# An Antibody at a Charged, Alanine-Lined Surface

The target is an NAD-dependent epimerase/dehydratase family protein from Actinomycetes, and the site considered here poses a mixed chemical problem. Arg31 and Glu46, on neighbouring strands, present opposite charges close together. Arg59 and Asp60 repeat that pairing on a helix, which continues into the small, greasy Ala63 and Ala64. Another alanine run, Ala101 to Ala103, offers little side chain to grip but does expose backbone. A binder must satisfy the charges without losing close contact with the alanines. The binder is an antibody Fv, and its residues are numbered sequentially along each chain.

The structures and the outcomes below were all computed; none was measured.

Target sequence: MSEQGSVLVTGAGGVIGAHAAAEYARRPGWRVRGVSRRTPREAGWEHLAVDLRDADAARDGLAAAADTTHLVFGAYAERPTARELSEVNVGMLRHTLDGLAAAGAPLEHVTLYQGGKAYGAHMGFFNTPAKETDP

Starting antibody, heavy and light chains: VH: QVQLKESGPGLVAPSQSLSITCTVSGFSLTKYLVNWIRQPPGKGLEWLGMILVKGYALYNSALKSRLSITKDNSKSQVFLKMNSLQTDDTARYYCARTKIGRFSSNAFDYWGQGTLVTVSA VL: DIQMTQTTSSLSASLGDRVTISCRASHDIFNDINWYQQKPDGTLKLLIYYANKLQSGVPSRFSGSGSGTDYSLTISNLEQEDVATYFCQQGKTFPLTFGGGTKLEIK

A model of the two together, with the target as the first chain:
């Protein structure tokens, strides 16, 4: 069974996000959009410049991605403590999910990639089935 | 079958407000986005804004201060209100549905026939 | 804002001809371009979406091509019913914007 979809990759300006976006972009049948605050100078995929820390900006910006079926969440923020880092990244994830829902995106899968070992235990609640099942 | 139909006032005086209703059938406003587009006589098309499935509206920033887009899901109606009309707001006003699915590109897959609004003293 | 430019405002061709209508975006739009037909009575119909995908119910003589900032709509084997104005529209970013249109006439 070939896997197809429209994937939105957050944190596409970072190492993990850029790798994920590039992997999907090489596969036929996938539409790839990367999201970060700033547009990368030379990306091999379509990009949305959206500040995911801002709930209103996420809602407004992600309306352009209303066809999204797969979310790869790779957003990153530096913070002094693991608690603050977790709270900021959970907030950005919530804004992303709420923005896609407001636009009516037919979301099927969510894959989470979090920075630091403090987030490793959280990687399982939306397991990486899209990444593991890519034809 | 999918249909959209605009109903508007026809003739409006300057400085007054415009209200247009888009009545849809064959699809649910809880699943699809609806847009407003206008075309002045002999000119091109201008996107005015859209209503999201959860009821929040996005607007063309050039017109945002004068526009209000709302909807009633149970009546299958989307509403456009524009304040402070001037003669250059004379146009055919369309409502149109955003295509859903992979590779939809925010295309408008179904359009109403449009309603002409003339702003004249 | 992304500006969409159709430099040819009108075009005349004969029945059976192959015509190409061009559209240029001010920024890379990554194939987020759609094409519409507007009949003389003002009715609008989606022809092509995502640069080259044919909308359901549209005759296969319509096709789209291009990448980056330069895109085209091609009509092969021109028919009388193809007399219309053709618009491109980018779907990448808000506000959604249209080209100025290309009016096609049959001589």
């Amino acid at each position: 069974m070939s896997e197809q979809g429209s994937v939105l990759v957050t944190g596409a300006g970072g190492v993990i996000g850029a790798h994920a976006a590039a992997e999907y972009a090489r596969r036929p049948g996938w539409r790839v959009r990367g999201v970060s605050r700033r547009t990368p100078r030379e990306a091999g995929w379509e990009h949305l410049a959206v500040d995911l820390r801002d709930a209103d900006a996420a809602r407004d910006g992600l309306a352009a991605a209303a066809d999204t079926t797969h979310l790869v969440f790779g957003a990153y923020a530096e913070r002094p403590t693991a608690r603050e880092l977790s709270e900021v990244n959970v907030g950005m994830l919530r804004h992303t999910l709420d923005g896609l829902a407001a636009a009516g995106a037919p979301l099927e899968h969510v894959t989470l990639y979090q920075g630091g070992k403090a987030y490793g235990a959280h990687m399982g609640f939306f397991n990486t089935p899209a990444k593991e099942t890519d034809p | 079958q999918v249909q959209l139909k605009e109903s508007g006032p026809g003739l409006v005086a300057p400085s007054q407000s415009l209200s247009i209703t888009c009545t849809v059938s064959g699809f649910s406003l809880t699943k699809y986005l609806v847009n407003w587009i206008r075309q002045p006589p002999g000119k091109g098309l201008e996107w005015l804004g859209m209503i999201l499935v959860k009821g929040y509206a996005l607007y063309n920033s050039a017109l945002k201060s004068r526009l209000s887009i709302t909807k009633d899901n149970s009546k299958s109606q989307v509403f456009l209100k524009m304040n402070s009309l001037q003669t250059d707001d004379t146009a055919r006003y369309y409502c149109a549905r955003t295509k859903i699915g992979r590779f939809s590109s925010n295309a408008f897959d179904y359009w109403g026939q449009g309603t002409l609004v003339t702003v004249s003293a | 804002d992304i500006q969409m430019t159709q430099t040819t405002s009108s075009l005349s061709a004969s029945l059976g001809d192959r015509v190409t209508i061009s559209c240029r975006a001010s920024h890379d739009i990554f194939n987020d371009i759609n094409w519409y037909q507007q009949k003389p009575d003002g009715t609008l119909k989606l022809l092509i979406y995502y640069a080259n995908k044919l909308q359901s119910g549209v005759p296969s003589r319509f096709s789209g091509s291009g990448s980056g900032t330069d895109y085209s709509l091609t009509i092969s084997n021109l028919e009388q019913e193809d007399v219309a104005t053709y618009f491109c529209q980018q779907g990448k970013t808000f506000p959604l914007t249209f080209g100025g249109g290309t009016k096609l006439e049959i001589k």

## The Light-Chain Loops over Arg31 and Glu46

Round 1 combined two light-chain changes, p.Tyr50Trp in CDR-L2 and p.Phe94Pro in CDR-L3. The pair was predicted to bind more tightly than the starting design, and it became the baseline. Tyr50 had rested on target Arg31, and Trp50 did the same with a larger aromatic surface, which plausibly suits a cation. Phe94 had covered target Ala63 and Ala64, whereas Pro94 only grazed Ala64. Elsewhere, heavy Tyr56 gave up a hydrogen bond to target Arg59 and settled against Ala102. The round cannot say which change brought the gain.

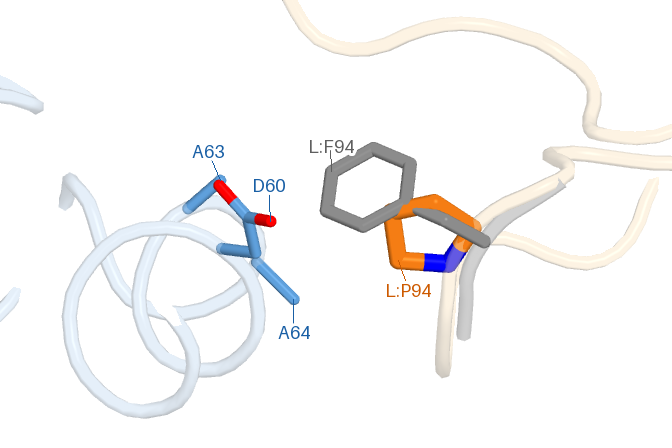
Light p.Phe94Pro beside target Asp60, Ala63 and Ala64, with the old side chain in gray, the new one in orange and the target residues in blue. These views use one predicted model apiece and draw its polar contacts as dashes; only those that persist from model to model count as bonds in the text.

Round 2 tested light p.Asp32Glu, in CDR-L1. This change was predicted to be strongly deleterious, so the baseline stood. Asp32 had formed a salt bridge with target Arg31 while sitting uncomfortably near the like charge of Glu46. With Glu32 the model found no reliable placement, leaving no new contacts to compare. Since the charge was unchanged, the extra length of glutamate is the likelier culprit.

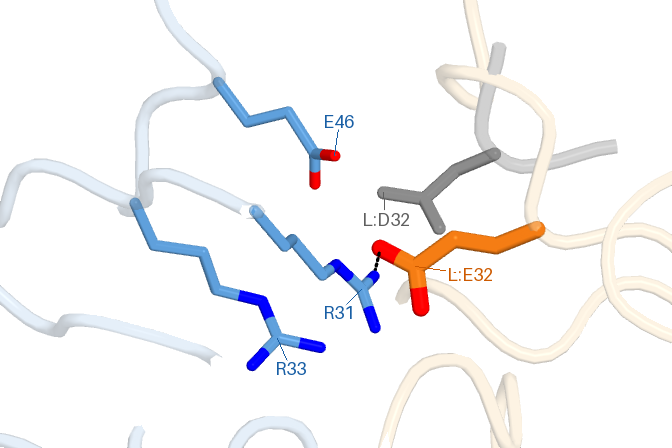
Light p.Asp32Glu near target Arg31, Arg33 and Glu46.

## The Heavy-Chain Loops at the Alanines and Gln4

Round 3 moved to the heavy chain with p.Lys54Met in CDR-H2 and p.Arg102Asn in CDR-H3. Together they were predicted to diminish binding severely, and the baseline was kept. Lys54 had lain along target Ala101 and Ala102, with a backbone-to-backbone hydrogen bond to Ala102. Arg102 had hydrogen-bonded to Gln4 and covered Gln4 and Gly5. The model gave no trustworthy pose for the variant. Asparagine is shorter than arginine and uncharged, so it may not have replaced that reach, but the two changes were not separated.

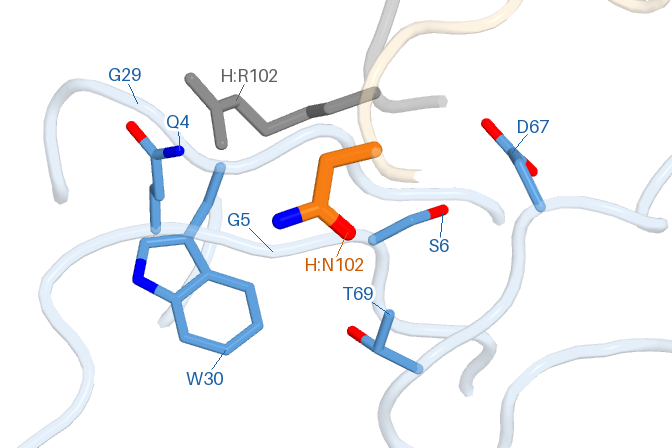
Heavy p.Arg102Asn near target Gln4, Gly5, Ser6, Gly29, Trp30, Asp67 and Thr69.

## The Light-Chain Aromatics, Lys92 and Position 32

Round 4 paired light p.Phe30Tyr with light p.Trp50Tyr, the latter restoring the starting residue. The result was predicted to be neutral, and the baseline did not move. Phe30 had touched target Trp45 and Glu46, and Tyr30 kept only Glu46. Tyr50 still lay on Arg31. Heavy Leu58 gained contact with Ala63, while heavy Tyr56 lost Ala102. Both light-chain positions stayed aromatic, which may be why so little changed.

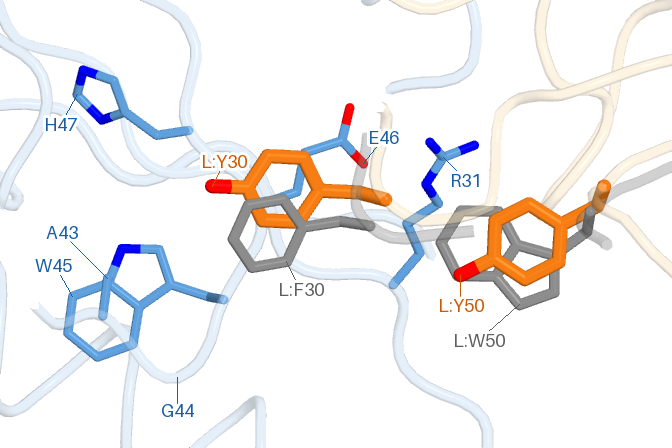
Light p.Phe30Tyr and p.Trp50Tyr near target Arg31, Ala43, Gly44, Trp45, Glu46 and His47.

In round 5, light p.Trp50Tyr returned, now with p.Lys92Tyr in CDR-L3. This pair was predicted to bind far worse, and the baseline remained. Lys92 had rested on target Glu46 and used its side chain to hydrogen-bond to the backbone of His47; the variant yielded no dependable pose. Because p.Trp50Tyr had been tolerated in round 4, suspicion falls on the loss of lysine's positive charge beside Glu46, though no round tested p.Lys92Tyr alone.

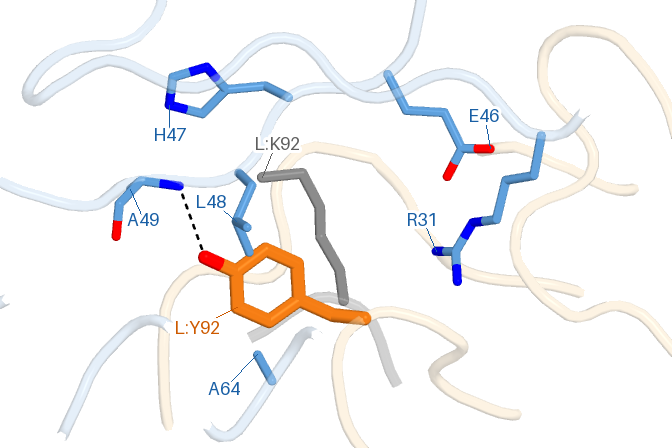
Light p.Lys92Tyr near target Arg31, Glu46, His47, Leu48, Ala49 and Ala64.

Round 6 returned to CDR-L1 with a single change, light p.Asp32Asn. It was predicted to boost binding, and the design became the new baseline. The salt bridge to target Arg31 gave way to hydrogen bonds with both Arg31 and Glu46. Asparagine matches aspartate in size but carries no charge, so the gain probably reflects relief of the repulsion from Glu46. Heavy Arg102 also came to rest on Arg31 and bonded to it through its own backbone.

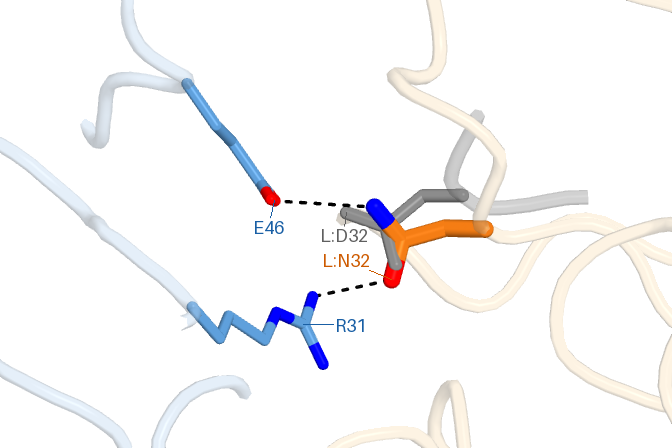
Light p.Asp32Asn between target Arg31 and Glu46.

## The Heavy-Chain Center: CDR-H1, CDR-H2 and CDR-H3

Round 7 joined heavy p.Gly101Tyr to heavy p.Arg102Thr. The combination was predicted to bind much more weakly, leaving the baseline in place. Gly101 had made only slight contact with target Asp67. Arg102 was far busier, with hydrogen bonds to Gln4 and the backbone of Gly29, and contact with Gln4, Gly5, Ser6 and Arg31. No credible pose emerged for the variant. Threonine is too small to span what arginine covered, a likely cost, but the bulk added at position 101 may also have contributed.

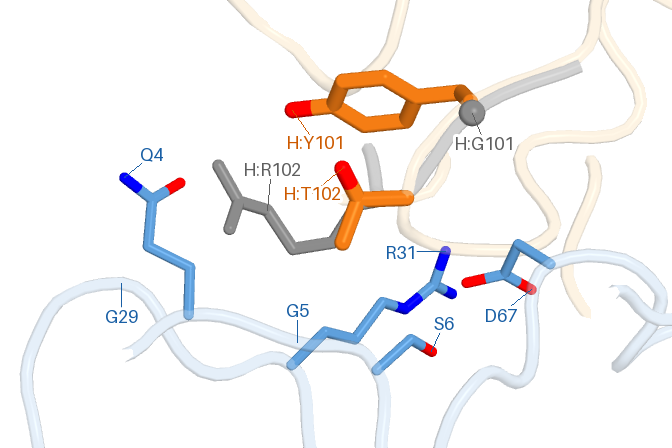
Heavy p.Arg102Thr and p.Gly101Tyr, laid onto the earlier design's pose, near target Gln4, Gly5, Ser6, Gly29, Arg31 and Asp67.

Round 8 made one change in each chain, heavy p.Leu33Trp in CDR-H1 and light p.Asn32Gln in CDR-L1. The two were predicted to be highly deleterious together, and the baseline held. Leu33 had lightly touched target Ala63, Ala66 and Ala103, while Asn32 had bonded to Arg31 and Glu46. Again the variant could not be placed with confidence. Both new side chains are larger than the old, so crowding is a reasonable suspicion at either position.

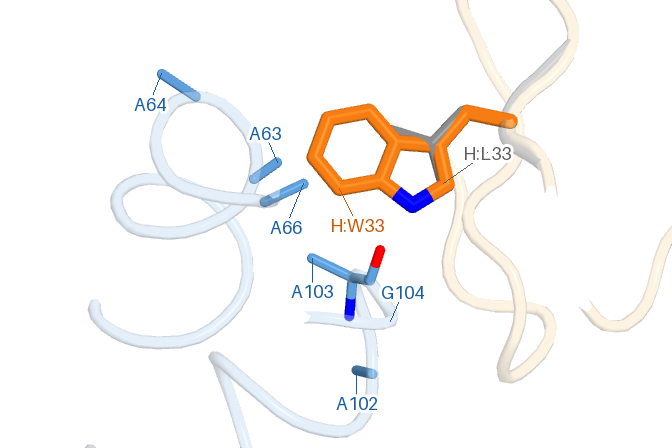
Heavy p.Leu33Trp, laid onto the earlier design's pose, near target Ala63, Ala64, Ala66, Ala102, Ala103 and Gly104.

Round 9 introduced heavy p.Leu52Val and heavy p.Leu58Asp, both in CDR-H2. The pair was predicted to bind far more weakly, and the baseline was retained. Leu52 had spanned target Arg59, Ala63 and Ala102, and Leu58 had rested on Asp60. The model lost a reliable pose. Placing Asp58 where leucine had met Asp60 would bring two negative charges together, a probable penalty, although the trimming of Leu52 could have added to it.

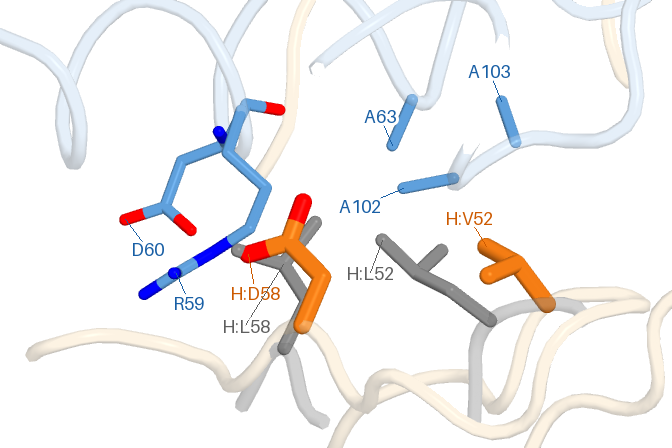
Heavy p.Leu52Val and p.Leu58Asp near target Arg59, Asp60, Ala63, Ala102 and Ala103.

Round 10 brought together heavy p.Leu58Val in CDR-H2 and heavy p.Phe103Trp in CDR-H3. This design was predicted to bind better and became the baseline. Val58 kept the contact with target Asp60. Phe103 had lain on Arg31 alone, whereas Trp103 reached both Trp30 and Arg31. The broader aromatic surface offers a plausible reason, but the shares of the two changes are unknown.

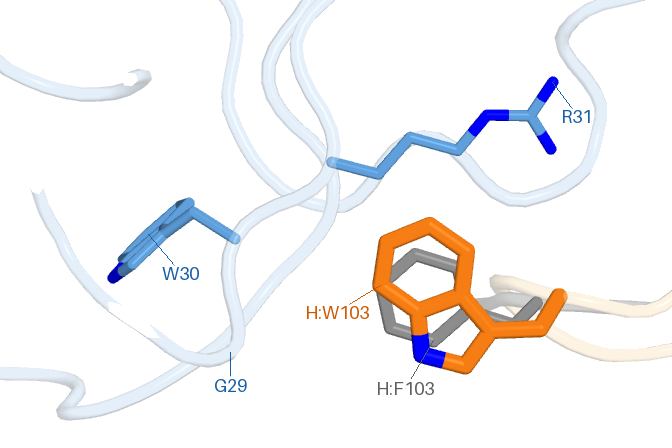
Heavy p.Phe103Trp near target Gly29, Trp30 and Arg31.

## CDR-H2 and Its Neighbours on the Alanine Surface

Round 11 tried heavy p.Val53Phe alone. It was predicted to diminish binding, so the baseline stayed. Phe53 kept every listed contact of Val53: the backbone-to-backbone hydrogen bond with target Ala102 and the packing against Ala103 and Gly104. The losses lay next door, where Leu52 left Arg59 and Lys54 lost its backbone bond to Ala102. The bulkier ring may have disturbed its neighbours.

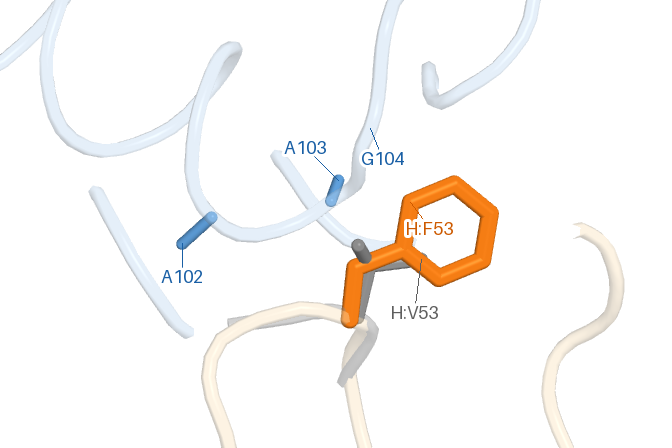
Heavy p.Val53Phe near target Ala102, Ala103 and Gly104.

Round 12 examined heavy p.Tyr56Glu. The change was predicted to be neutral, and the baseline was unchanged. Tyr56 had touched target Arg59 and Ala102; Glu56 kept Arg59 only, and Leu52 lost Ala63. Heavy Lys64 also drew near the like-charged Arg59. Glutamate's opposite charge to Arg59 may have offset the lost contacts.

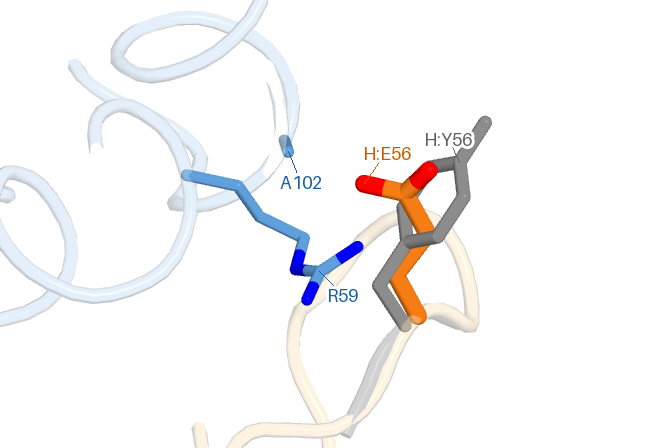
Heavy p.Tyr56Glu near target Arg59 and Ala102.

Round 13 coupled heavy p.Tyr56Phe with light p.Asn32Ile. Together they were predicted to bind far worse, and the baseline survived. Phe56 stayed on target Arg59 but lost Ala102. Ile32 rested against Glu46 without the hydrogen bonds that Asn32 had made to Arg31 and Glu46. A nonpolar side chain between two charges is the more probable cause, though the round does not isolate it.

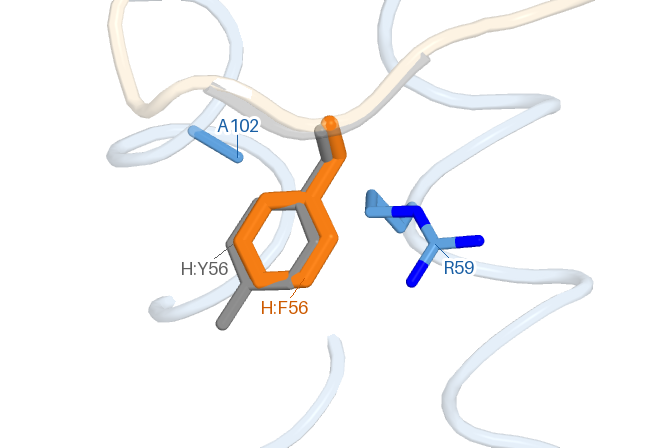
Heavy p.Tyr56Phe near target Arg59 and Ala102.

Round 14 revisited CDR-H1 with heavy p.Leu33Phe. Binding was predicted to be essentially unchanged, so the baseline was not replaced. Phe33 made fuller contact with target Ala63, Ala66 and Ala103 than leucine had. In exchange, Leu52 lost Arg59, Val53 lost its backbone bond with Ala102, and Lys54 lost Ala101. The larger ring's gains and its neighbours' losses appear to have cancelled.

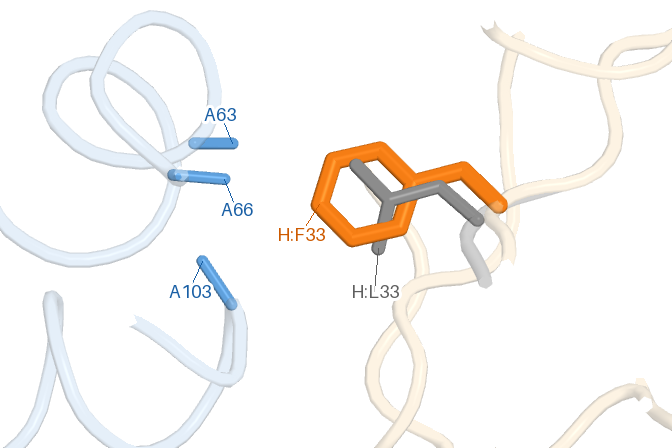
Heavy p.Leu33Phe near target Ala63, Ala66 and Ala103.

Round 15 set heavy p.Val53His beside heavy p.Asn106Pro. The pair was predicted to be severely deleterious, and the baseline was kept. His53 preserved all of Val53's listed contacts. Asn106 had used its side chain to hydrogen-bond to the backbone of target Ala64, and Pro106 merely brushed that residue. Proline's side chain cannot make such a bond, which probably explains part of the loss, but His53 cannot be cleared.

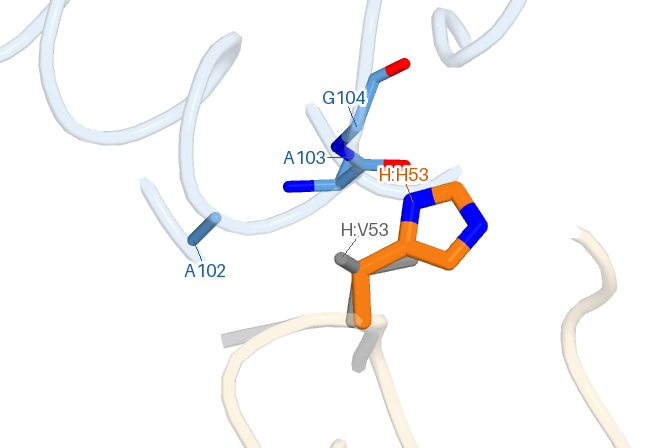
Heavy p.Val53His near target Ala102, Ala103 and Gly104.

Round 16 united heavy p.Tyr56His and light p.Phe30Ile. The result was predicted to bind more weakly, and the baseline stood. His56 kept target Arg59 but lost Ala102, while Ile30 kept Glu46 but lost Trp45. Similar contact losses had been neutral in rounds 4 and 12, so the contacts alone do not explain this one. The loss of an aromatic ring at position 30 is one possibility.

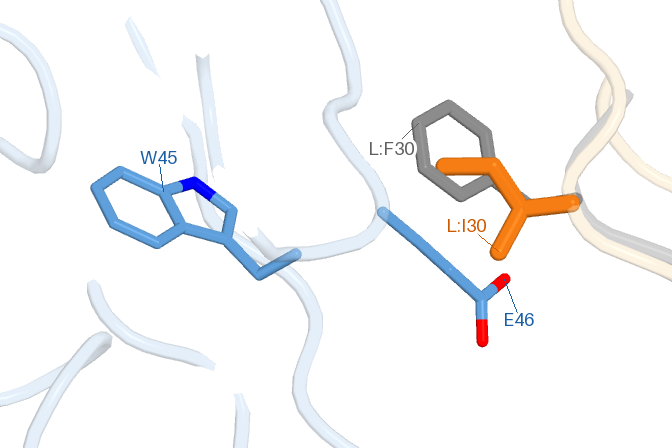
Light p.Phe30Ile near target Trp45 and Glu46.

The best design overall was therefore the one from round 10, predicted to bind far more tightly than the start. It carried light p.Tyr50Trp, p.Phe94Pro and p.Asp32Asn, with heavy p.Leu58Val and p.Phe103Trp.

Final antibody, heavy and light chains: VH: QVQLKESGPGLVAPSQSLSITCTVSGFSLTKYLVNWIRQPPGKGLEWLGMILVKGYAVYNSALKSRLSITKDNSKSQVFLKMNSLQTDDTARYYCARTKIGRWSSNAFDYWGQGTLVTVSA VL: DIQMTQTTSSLSASLGDRVTISCRASHDIFNNINWYQQKPDGTLKLLIYWANKLQSGVPSRFSGSGSGTDYSLTISNLEQEDVATYFCQQGKTPPLTFGGGTKLEIK

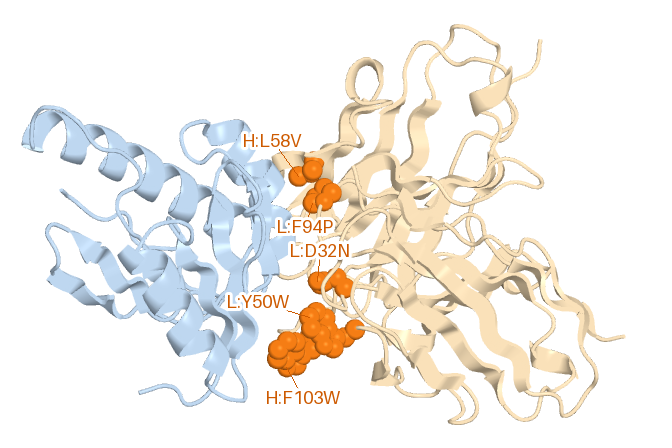
The whole final complex, with the target in pale blue, the antibody in pale orange and the side chains that differ from the start as orange spheres.

## What This Surface Wants from a Binder

The clearest lesson concerned light position 32, between target Arg31 and Glu46. The predictions favored a short, neutral, polar side chain there: asparagine improved on aspartate, and glutamate alone was strongly unfavorable. Glutamine and isoleucine also appeared in poor designs, but always with a second change. Around this pair, the predictions favored aromatic residues at light 30 and 50 and at heavy 103, with tryptophan in the best design at the latter two. Lysine at light 92 appeared worth keeping for Glu46 and the backbone of His47.

On the heavy chain, Arg102 looked important for its reach across Gln4, Gly5 and Ser6; both designs that replaced it fared badly, though each carried another change. Asn106 similarly appeared valuable for its bond to the backbone of Ala64. Against the alanines, the predictions favored a compact valine at position 53 over phenylalanine, and leucine at 52 remained the safer choice. Position 58 accepted valine against Asp60, while aspartate there is best avoided. Positions 33 and 56 were more forgiving: phenylalanine at 33 and glutamate at 56 were neutral, although neither improved the design.